# Substitutions at a nanobody's interface with an actinomycete ATPase

The target is an ATPase from Actinomycetes, possibly just one domain of the full protein. The site is mostly loops, with short pieces of strand and helix, and it mixes acidic and polar residues with exposed hydrophobic ones.

Target sequence: MNGGELSVTTPGEREIVLTRSFDAPRHLVFRALTTPELLKRWLGARGWNLVGCEIDLRVGGRWRFVHRGPDGSEMAHGGVYQEVIEPSRLIYTEMFDNQSYEGESLITQLLVEERGMTTLTSSVLYASQEARDTVLQYPMARGVSQSYERLDTVLADLRNRQGDTT

Starting nanobody (VHH): QVQLQESGGGLEQPGGSLRLSCATSGVTGKISVAGWYRQAPGKQRELVATFVYGLGIDYADFVEGRFTISRDNAKNTVYLQMNGLRPEDTAVYYCHARLRDSVLKRLVDYWGQGTQVTVSS

The predicted pose of the binder on its target:
Amino acid sequence: MNGGELSVTTPGEREIVLTRSFDAPRHLVFRALTTPELLKRWLGARGWNLVGCEIDLRVGGRWRFVHRGPDGSEMAHGGVYQEVIEPSRLIYTEMFDNQSYEGESLITQLLVEERGMTTLTSSVLYASQEARDTVLQYPMARGVSQSYERLDTVLADLRNRQGDTT
Amino acid sequence: QVQLQESGGGLEQPGGSLRLSCATSGVTGKISVAGWYRQAPGKQRELVATFVYGLGIDYADFVEGRFTISRDNAKNTVYLQMNGLRPEDTAVYYCHARLRDSVLKRLVDYWGQGTQVTVSS
């Protein structure tokens, strides 16, 4: 099975789109994206740990993640949910506490299941082309890919515990 | 008043090493980007290495594992360890910081005056 390769595209001037497939049904992927205890197991680039995770999963609810890096520094970001359609779609805002570009971003996550595999498409709309280009100067994809590799393990574990192998 | 002061440049042989330092002062907020750029005569200033809040550490492709950026928060100092120096590394090296200026209330890039690195041919 050839799932698990991260695709990064820039279809619009203010957009970055990340696409990745997972060997799990979409309700499990949705749980992994929205459950603090699960997020703490997978979210973060190598050497980074999610040490704070708050999610009020409803329209108007706030979310906030705090990461700790290998040198002990912390990075935090959060936002507000604008759409929650379980198990298929999330829309939410994002700001980092010490953001290196101007303006809030809007993230749309779409889950599409086919033949027991789920494709996650994460579309990030930045406030400006300048903000989007600032993000592209740095290798964000490596960190996201590392996180998604850990997510593969969490999803496999969840599938085994639920006996979801018909 | 944000001030960035580089030191540690000089003349070196191919294959040699230098350690650049950047002392930062006058910072009242959090720095969102800190790093090193270089500019050779007649060329554009180019990124060498950077810390970016939320994204981590990035190195230019030409670094090829030879340089390491680090910082000492107790000393408010950013370092660039340069190993395996080549003649094409000859340039003025600039310290860079990006942070929200408390007066202007927007992100501003600050630069040091530069330190010369020369690698003999």
């Amino acid at each position: 099975m050839n799932g698990g390769e991260l695709s990064v595209t820039t279809p619009g001037e203010r957009e970055i789109v990340l696409t990745r497939s997972f060997d799990a049904p979409r309700h499990l992927v949705f749980r992994a994206l929205t459950t603090p205890e699960l997020l703490k197991r997978w979210l973060g680039a190598r050497g980074w740990n999610l040490v704070g995770c708050e999610i009020d999963l409803r329209v108007g609810g706030r979310w906030r993640f705090v990461h700790r890096g290998p040198d002990g520094s912390e990075m935090a970001h959060g936002g507000v949910y604008q759409e929650v359609i379980e198990p298929s779609r999330l829309i939410y805002t994002e700001m980092f506490d010490n953001q290196s570009y101007e303006g809030e971003s809007l993230i749309t996550q779409l889950l599409v299941e086919e033949r027991g595999m789920t494709t996650l498409t994460s579309s990030v709309l930045y406030a400006s082309q300048e903000a989007r280009d600032t993000v592209l100067q740095y290798p964000m994809a490596r960190g996201v890919s590392q996180s998604y590799e850990r997510l593969d393990t969490v999803l496999a574990d969840l599938r085994n515990r639920q006996g979801d192998t018909t | 008043q944000v001030q960035l002061q580089e030191s540690g440049g000089g003349l070196e042989q191919p294959g040699g090493s230098l350690r650049l330092s950047c002392a930062t002062s006058g910072v009242t907020g959090k720095i969102s980007v800190a790093g090193w750029y270089r500019q050779a005569p007649g060329k554009q200033r180019e990124l060498v290495a950077t810390f970016v809040y939320g994204l981590g550490i990035d190195y230019a492709d030409f670094v090829e594992g030879r340089f390491t950026i680090s910082r000492d928060n107790a000393k408010n100092t950013v370092y660039l360890q340069m190993n395996g120096l080549r003649p094409e590394d000859t340039a003025v090296y600039y310290c860079h910081a990006r942070l929200r200026d408390s007066v202007l209330k927007r992100l501003v890039d600050y630069w040091g005056q530069g330190t010369q690195v020369t690698v003999s041919s």

Numbering runs sequentially along each chain and follows no antibody scheme. All structures and binding effects here are computed, and experiments would be needed to confirm them. Each mutant is compared with its parent sequence, the best design up to that point.

## CDR3 at the target's polar loop

The first mutant is L107D. Binder L107 lies against target S100, Y101 and E102, and its backbone hydrogen bonds to E102. Set against the parent sequence, the mutant is predicted to bind far worse. No reliable bound arrangement emerges, probably because aspartate removes hydrophobic surface and puts a negative charge beside E102.

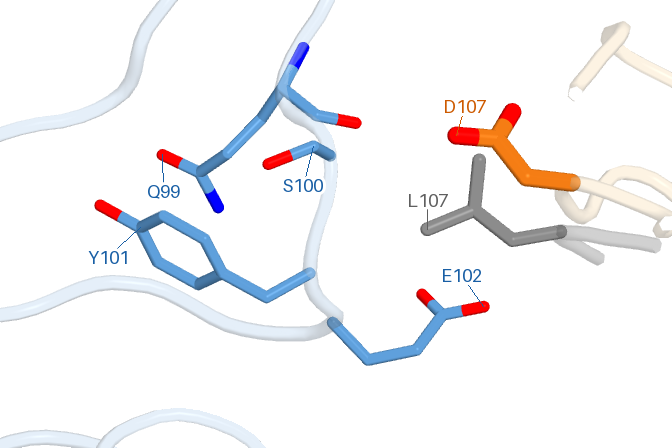
L107D is overlaid on the parent's pose near target Q99, S100, Y101 and E102, with the old side chain gray, the new one orange and target residues blue. Only one of the repeated predictions is pictured each time, with dashes for its possible hydrogen bonds; the text goes by what most predictions agree on, which may be fewer bonds.

## CDR2 position 57

I57F changes a binder residue that has no consistent contact with the target. This mutant seems, in the prediction, to bind much more strongly, and it becomes the parent sequence. F57 rests against target W48, P70 and D71, while binder F51 picks up target M75 and binder T50 loses target Y138. The ring likely reaches a surface that isoleucine cannot cover.

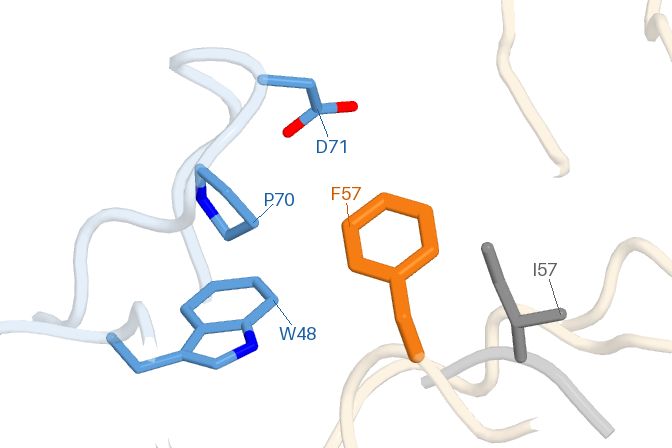
I57F is shown with target W48, P70 and D71.

## CDR1 and its neighbors along the polar loop

S32H replaces a CDR1 serine that sits against target N98 and S100. Carrying it, the binder is severely impaired in predicted binding. It has no dependable pose, which suggests that an imidazole ring is too large for this spot.

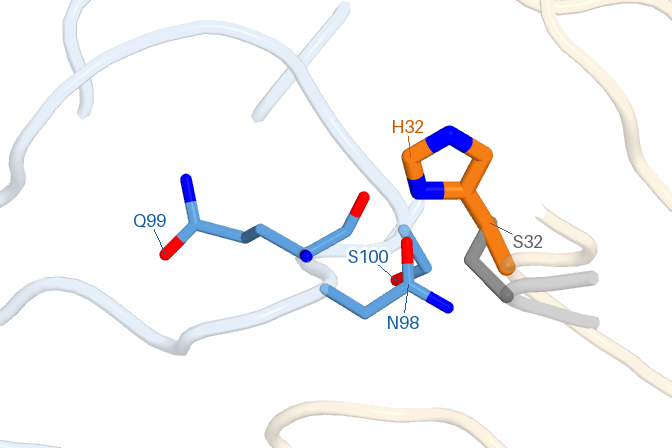
S32H is shown with target N98, Q99 and S100.

Next door, V33L lengthens a binder side chain that touches target Y138. Compared with the parent sequence, its computed binding is far inferior. The complex cannot be modelled with confidence, so the cause is uncertain, but leucine may crowd a space that suits the compact, beta-branched valine.

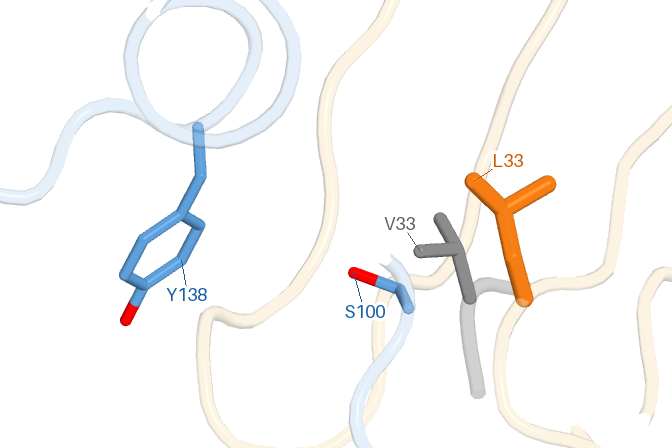
V33L is shown with target S100 and Y138.

L107F puts a ring in place of the CDR3 leucine lying along target S100, Y101 and E102. The mutant is expected to bind about as strongly as the parent sequence, so leucine stays. F107 adds target Q99 but loses the backbone hydrogen bond to E102. Binder K30 now touches target N98, binder S32 trades packing for hydrogen bonds with N98, and binder R71 loses a salt bridge to target D71. These gains and losses plausibly cancel.

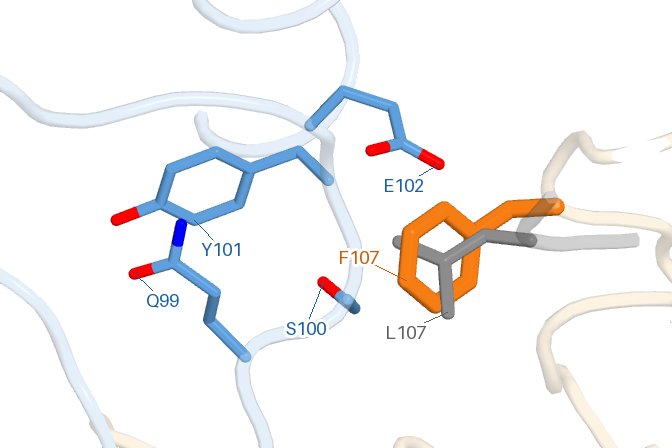
L107F is shown with target Q99, S100, Y101 and E102.

Y53P replaces a CDR2 tyrosine that contacts target M75, F96, D97 and N98 and hydrogen bonds to the backbone of A76. With this substitution, modelled binding is badly impaired. No convincing pose remains. Proline can supply neither the aromatic surface nor the hydroxyl, and it may also distort the loop.

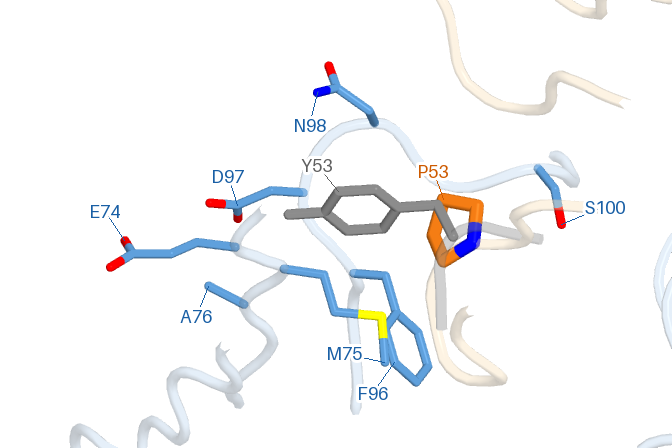
Y53P is shown with target residues including M75, A76, F96, D97 and N98.

In CDR3, R98Q changes a binder arginine that hydrogen bonds to the backbone of target S100. Next to the parent sequence, the mutant comes out far weaker in predicted binding. Its placement on the target is uncertain, and the shorter, neutral glutamine may be unable to keep that bond.

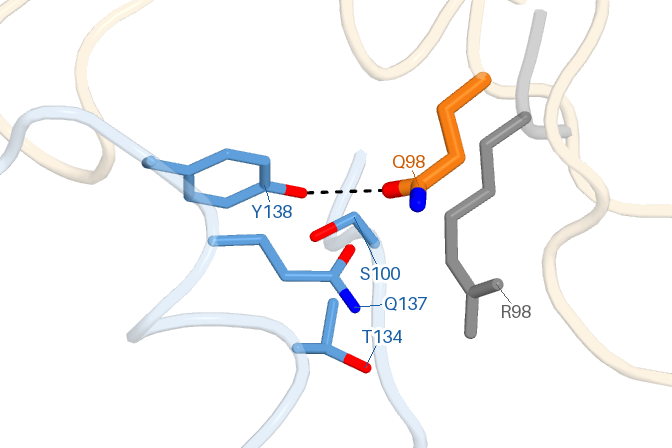
R98Q is shown with target S100, T134, Q137 and Y138.

## The CDR2 and CDR3 flanks

D58S replaces a CDR2 aspartate that touches target P139 and forms a salt bridge with R142. The calculation suggests stronger binding, and the substitution is carried forward alongside I57F. S58 still touches P139 and now hydrogen bonds to its backbone, while binder T50 and L55 gain contact with target Y138. An exposed salt bridge is often worth little, and a neutral residue may let CDR2 settle closer to this hydrophobic patch.

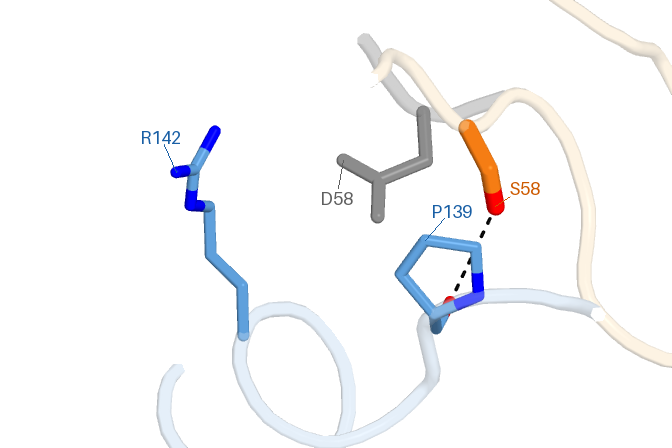
D58S is shown with target P139 and R142.

L107F returns on this new background, where the leucine still lies along target S100, Y101 and E102. Carrying it, the binder is essentially unchanged in predicted binding, and the substitution is not kept. Again the ring adds target Q99, the backbone bond to E102 goes, and binder K30 and S32 make new contacts with target N98. This time the salt bridge lost is between binder D61 and target R142. Position 107 appears to accept either hydrophobic residue.

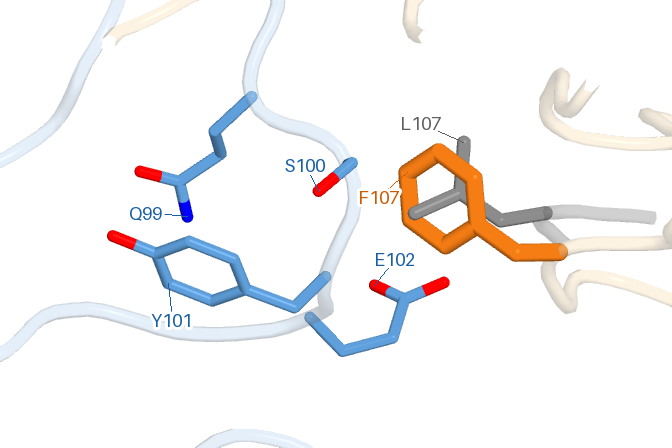
L107F, on the S58 background, is shown with target Q99, S100, Y101 and E102.

## CDR2 around target W48

F57I restores the original isoleucine in place of the ring contacting target W48, P70 and D71. Set against the parent sequence, its computed binding is much poorer. I57 only grazes W48 and P70, and binder F51 loses target W48 and M75. This mirrors the forward substitution and suggests that the two phenylalanines pack as a unit.

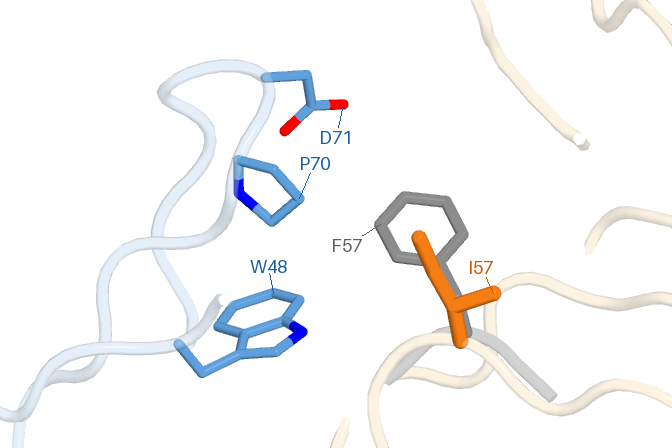
F57I is shown with target W48, P70 and D71.

F51W enlarges the other ring, which sits on target W48 and M75. This mutant is predicted to bind far less strongly. W51 makes no lasting target contact, binder F57 loses target P70, and the binder's framework R71 loses its salt bridge to target D71 and its hydrogen bond to S73. The indole probably does not fit and displaces its neighbors.

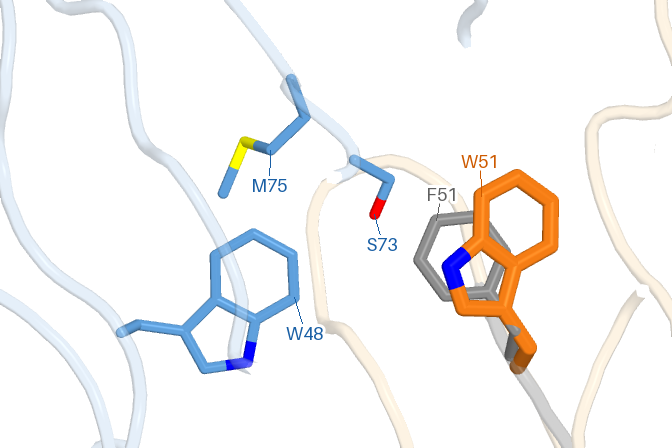
F51W is shown with target W48, S73 and M75.

## Around target N98 and S100

S32D puts a carboxylate where the CDR1 serine meets target N98 and S100. With it, the binder is greatly impaired in modelled binding, and no trustworthy pose is found. Nearby target D97 could repel the charge, but since histidine also fares badly, limited room is the simpler inference.

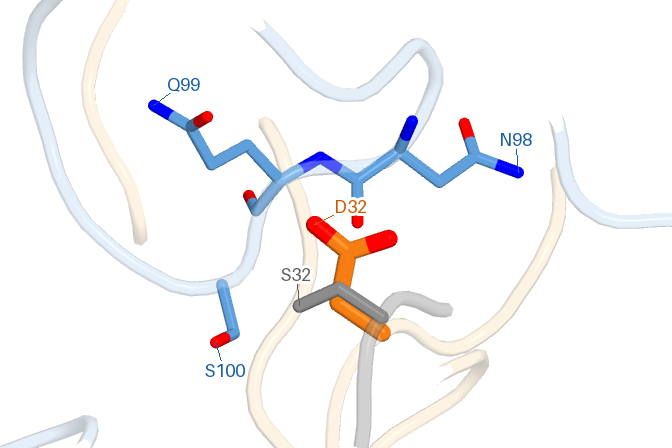
S32D is shown with target N98, Q99 and S100.

Y53N swaps an amide for the tyrosine that spans target M75, F96, D97 and N98 and bonds to the A76 backbone. Compared with the parent sequence, predicted binding is far inferior. N53 touches N98 and hydrogen bonds to the backbones of D97 and N98, but it no longer reaches M75, A76 or F96. Taken with the proline result, this points to a need for tyrosine's reach and aromatic surface.

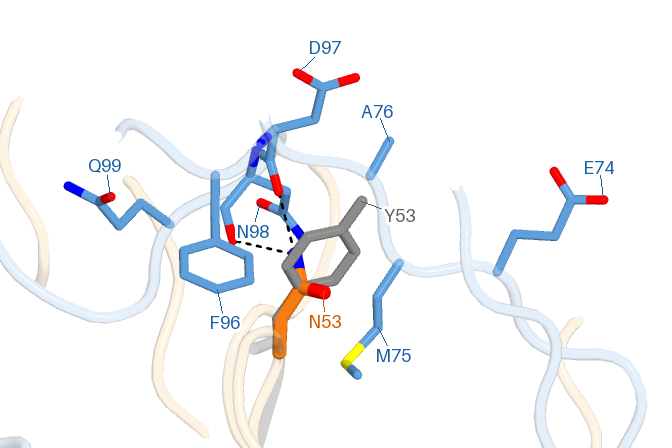
Y53N is shown with target residues including M75, A76, F96, D97 and N98.

R98Q is repeated with S58 present, again replacing the arginine bonded to the backbone of target S100. The mutant is expected to bind much more weakly than the parent sequence. Binder Q98 hardly reaches S100, and binder L107 loses both its packing and its backbone bond with target E102. The arginine therefore seems to help hold the rest of CDR3 against the loop.

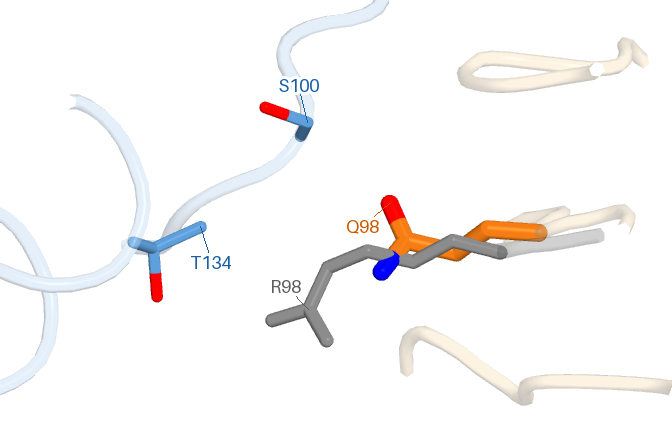
R98Q is shown with target S100 and T134.

## CDR2 beside target P139

S58M replaces the serine that touches target P139 and hydrogen bonds to its backbone. Carrying methionine, the binder is improved in predicted binding, and the substitution is kept. M58 gives up the hydrogen bond but lies across target Y138, P139 and M140, while binder V33 shifts from target Y138 to S100. The progression from aspartate to serine to methionine suggests that this patch rewards nonpolar coverage more than polar bonds.

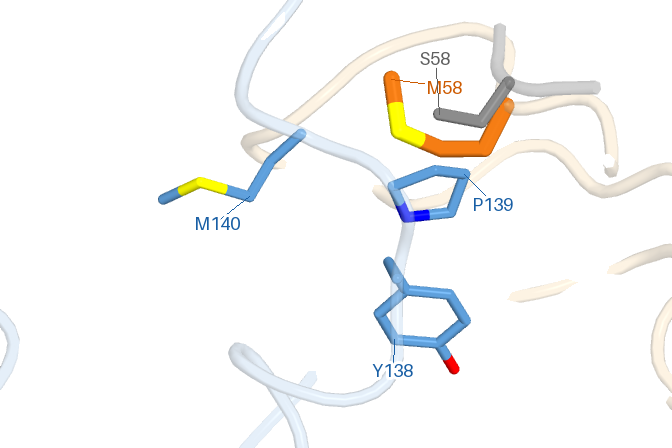
S58M is shown with target Y138, P139 and M140.

## The whole interface

The best design overall differs from the start by I57F and D58M. It is predicted to bind far better than the starting nanobody, and its interface is modelled with confidence.

Final sequence: QVQLQESGGGLEQPGGSLRLSCATSGVTGKISVAGWYRQAPGKQRELVATFVYGLGFMYADFVEGRFTISRDNAKNTVYLQMNGLRPEDTAVYYCHARLRDSVLKRLVDYWGQGTQVTVSS

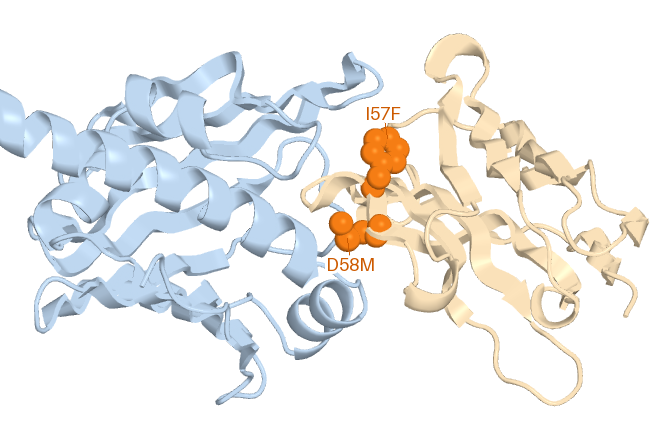
The final complex is shown with the target pale blue, the binder pale orange and the changed side chains, F57 and M58, as orange spheres.

The predictions favor a binder with a hydrophobic, largely aromatic CDR2 face. That means phenylalanines at 51 and 57 around target W48, tyrosine at 53 reaching target M75 and F96, and methionine at 58 over target Y138, P139 and M140. Along the target's polar loop, they favor a small serine at binder position 32, a compact valine at 33, arginine at 98 to bond with the backbone of target S100, and leucine or phenylalanine at 107.

They argue against aspartate at binder positions 32 and 107, the larger residues tried at 32, 33 and 51, shortening R98 to glutamine, and removing the ring at 53 or 57. The largest predicted gain comes from extending a side chain that had no steady contact onto nearby hydrophobic surface, while the established contacts stay largely in place.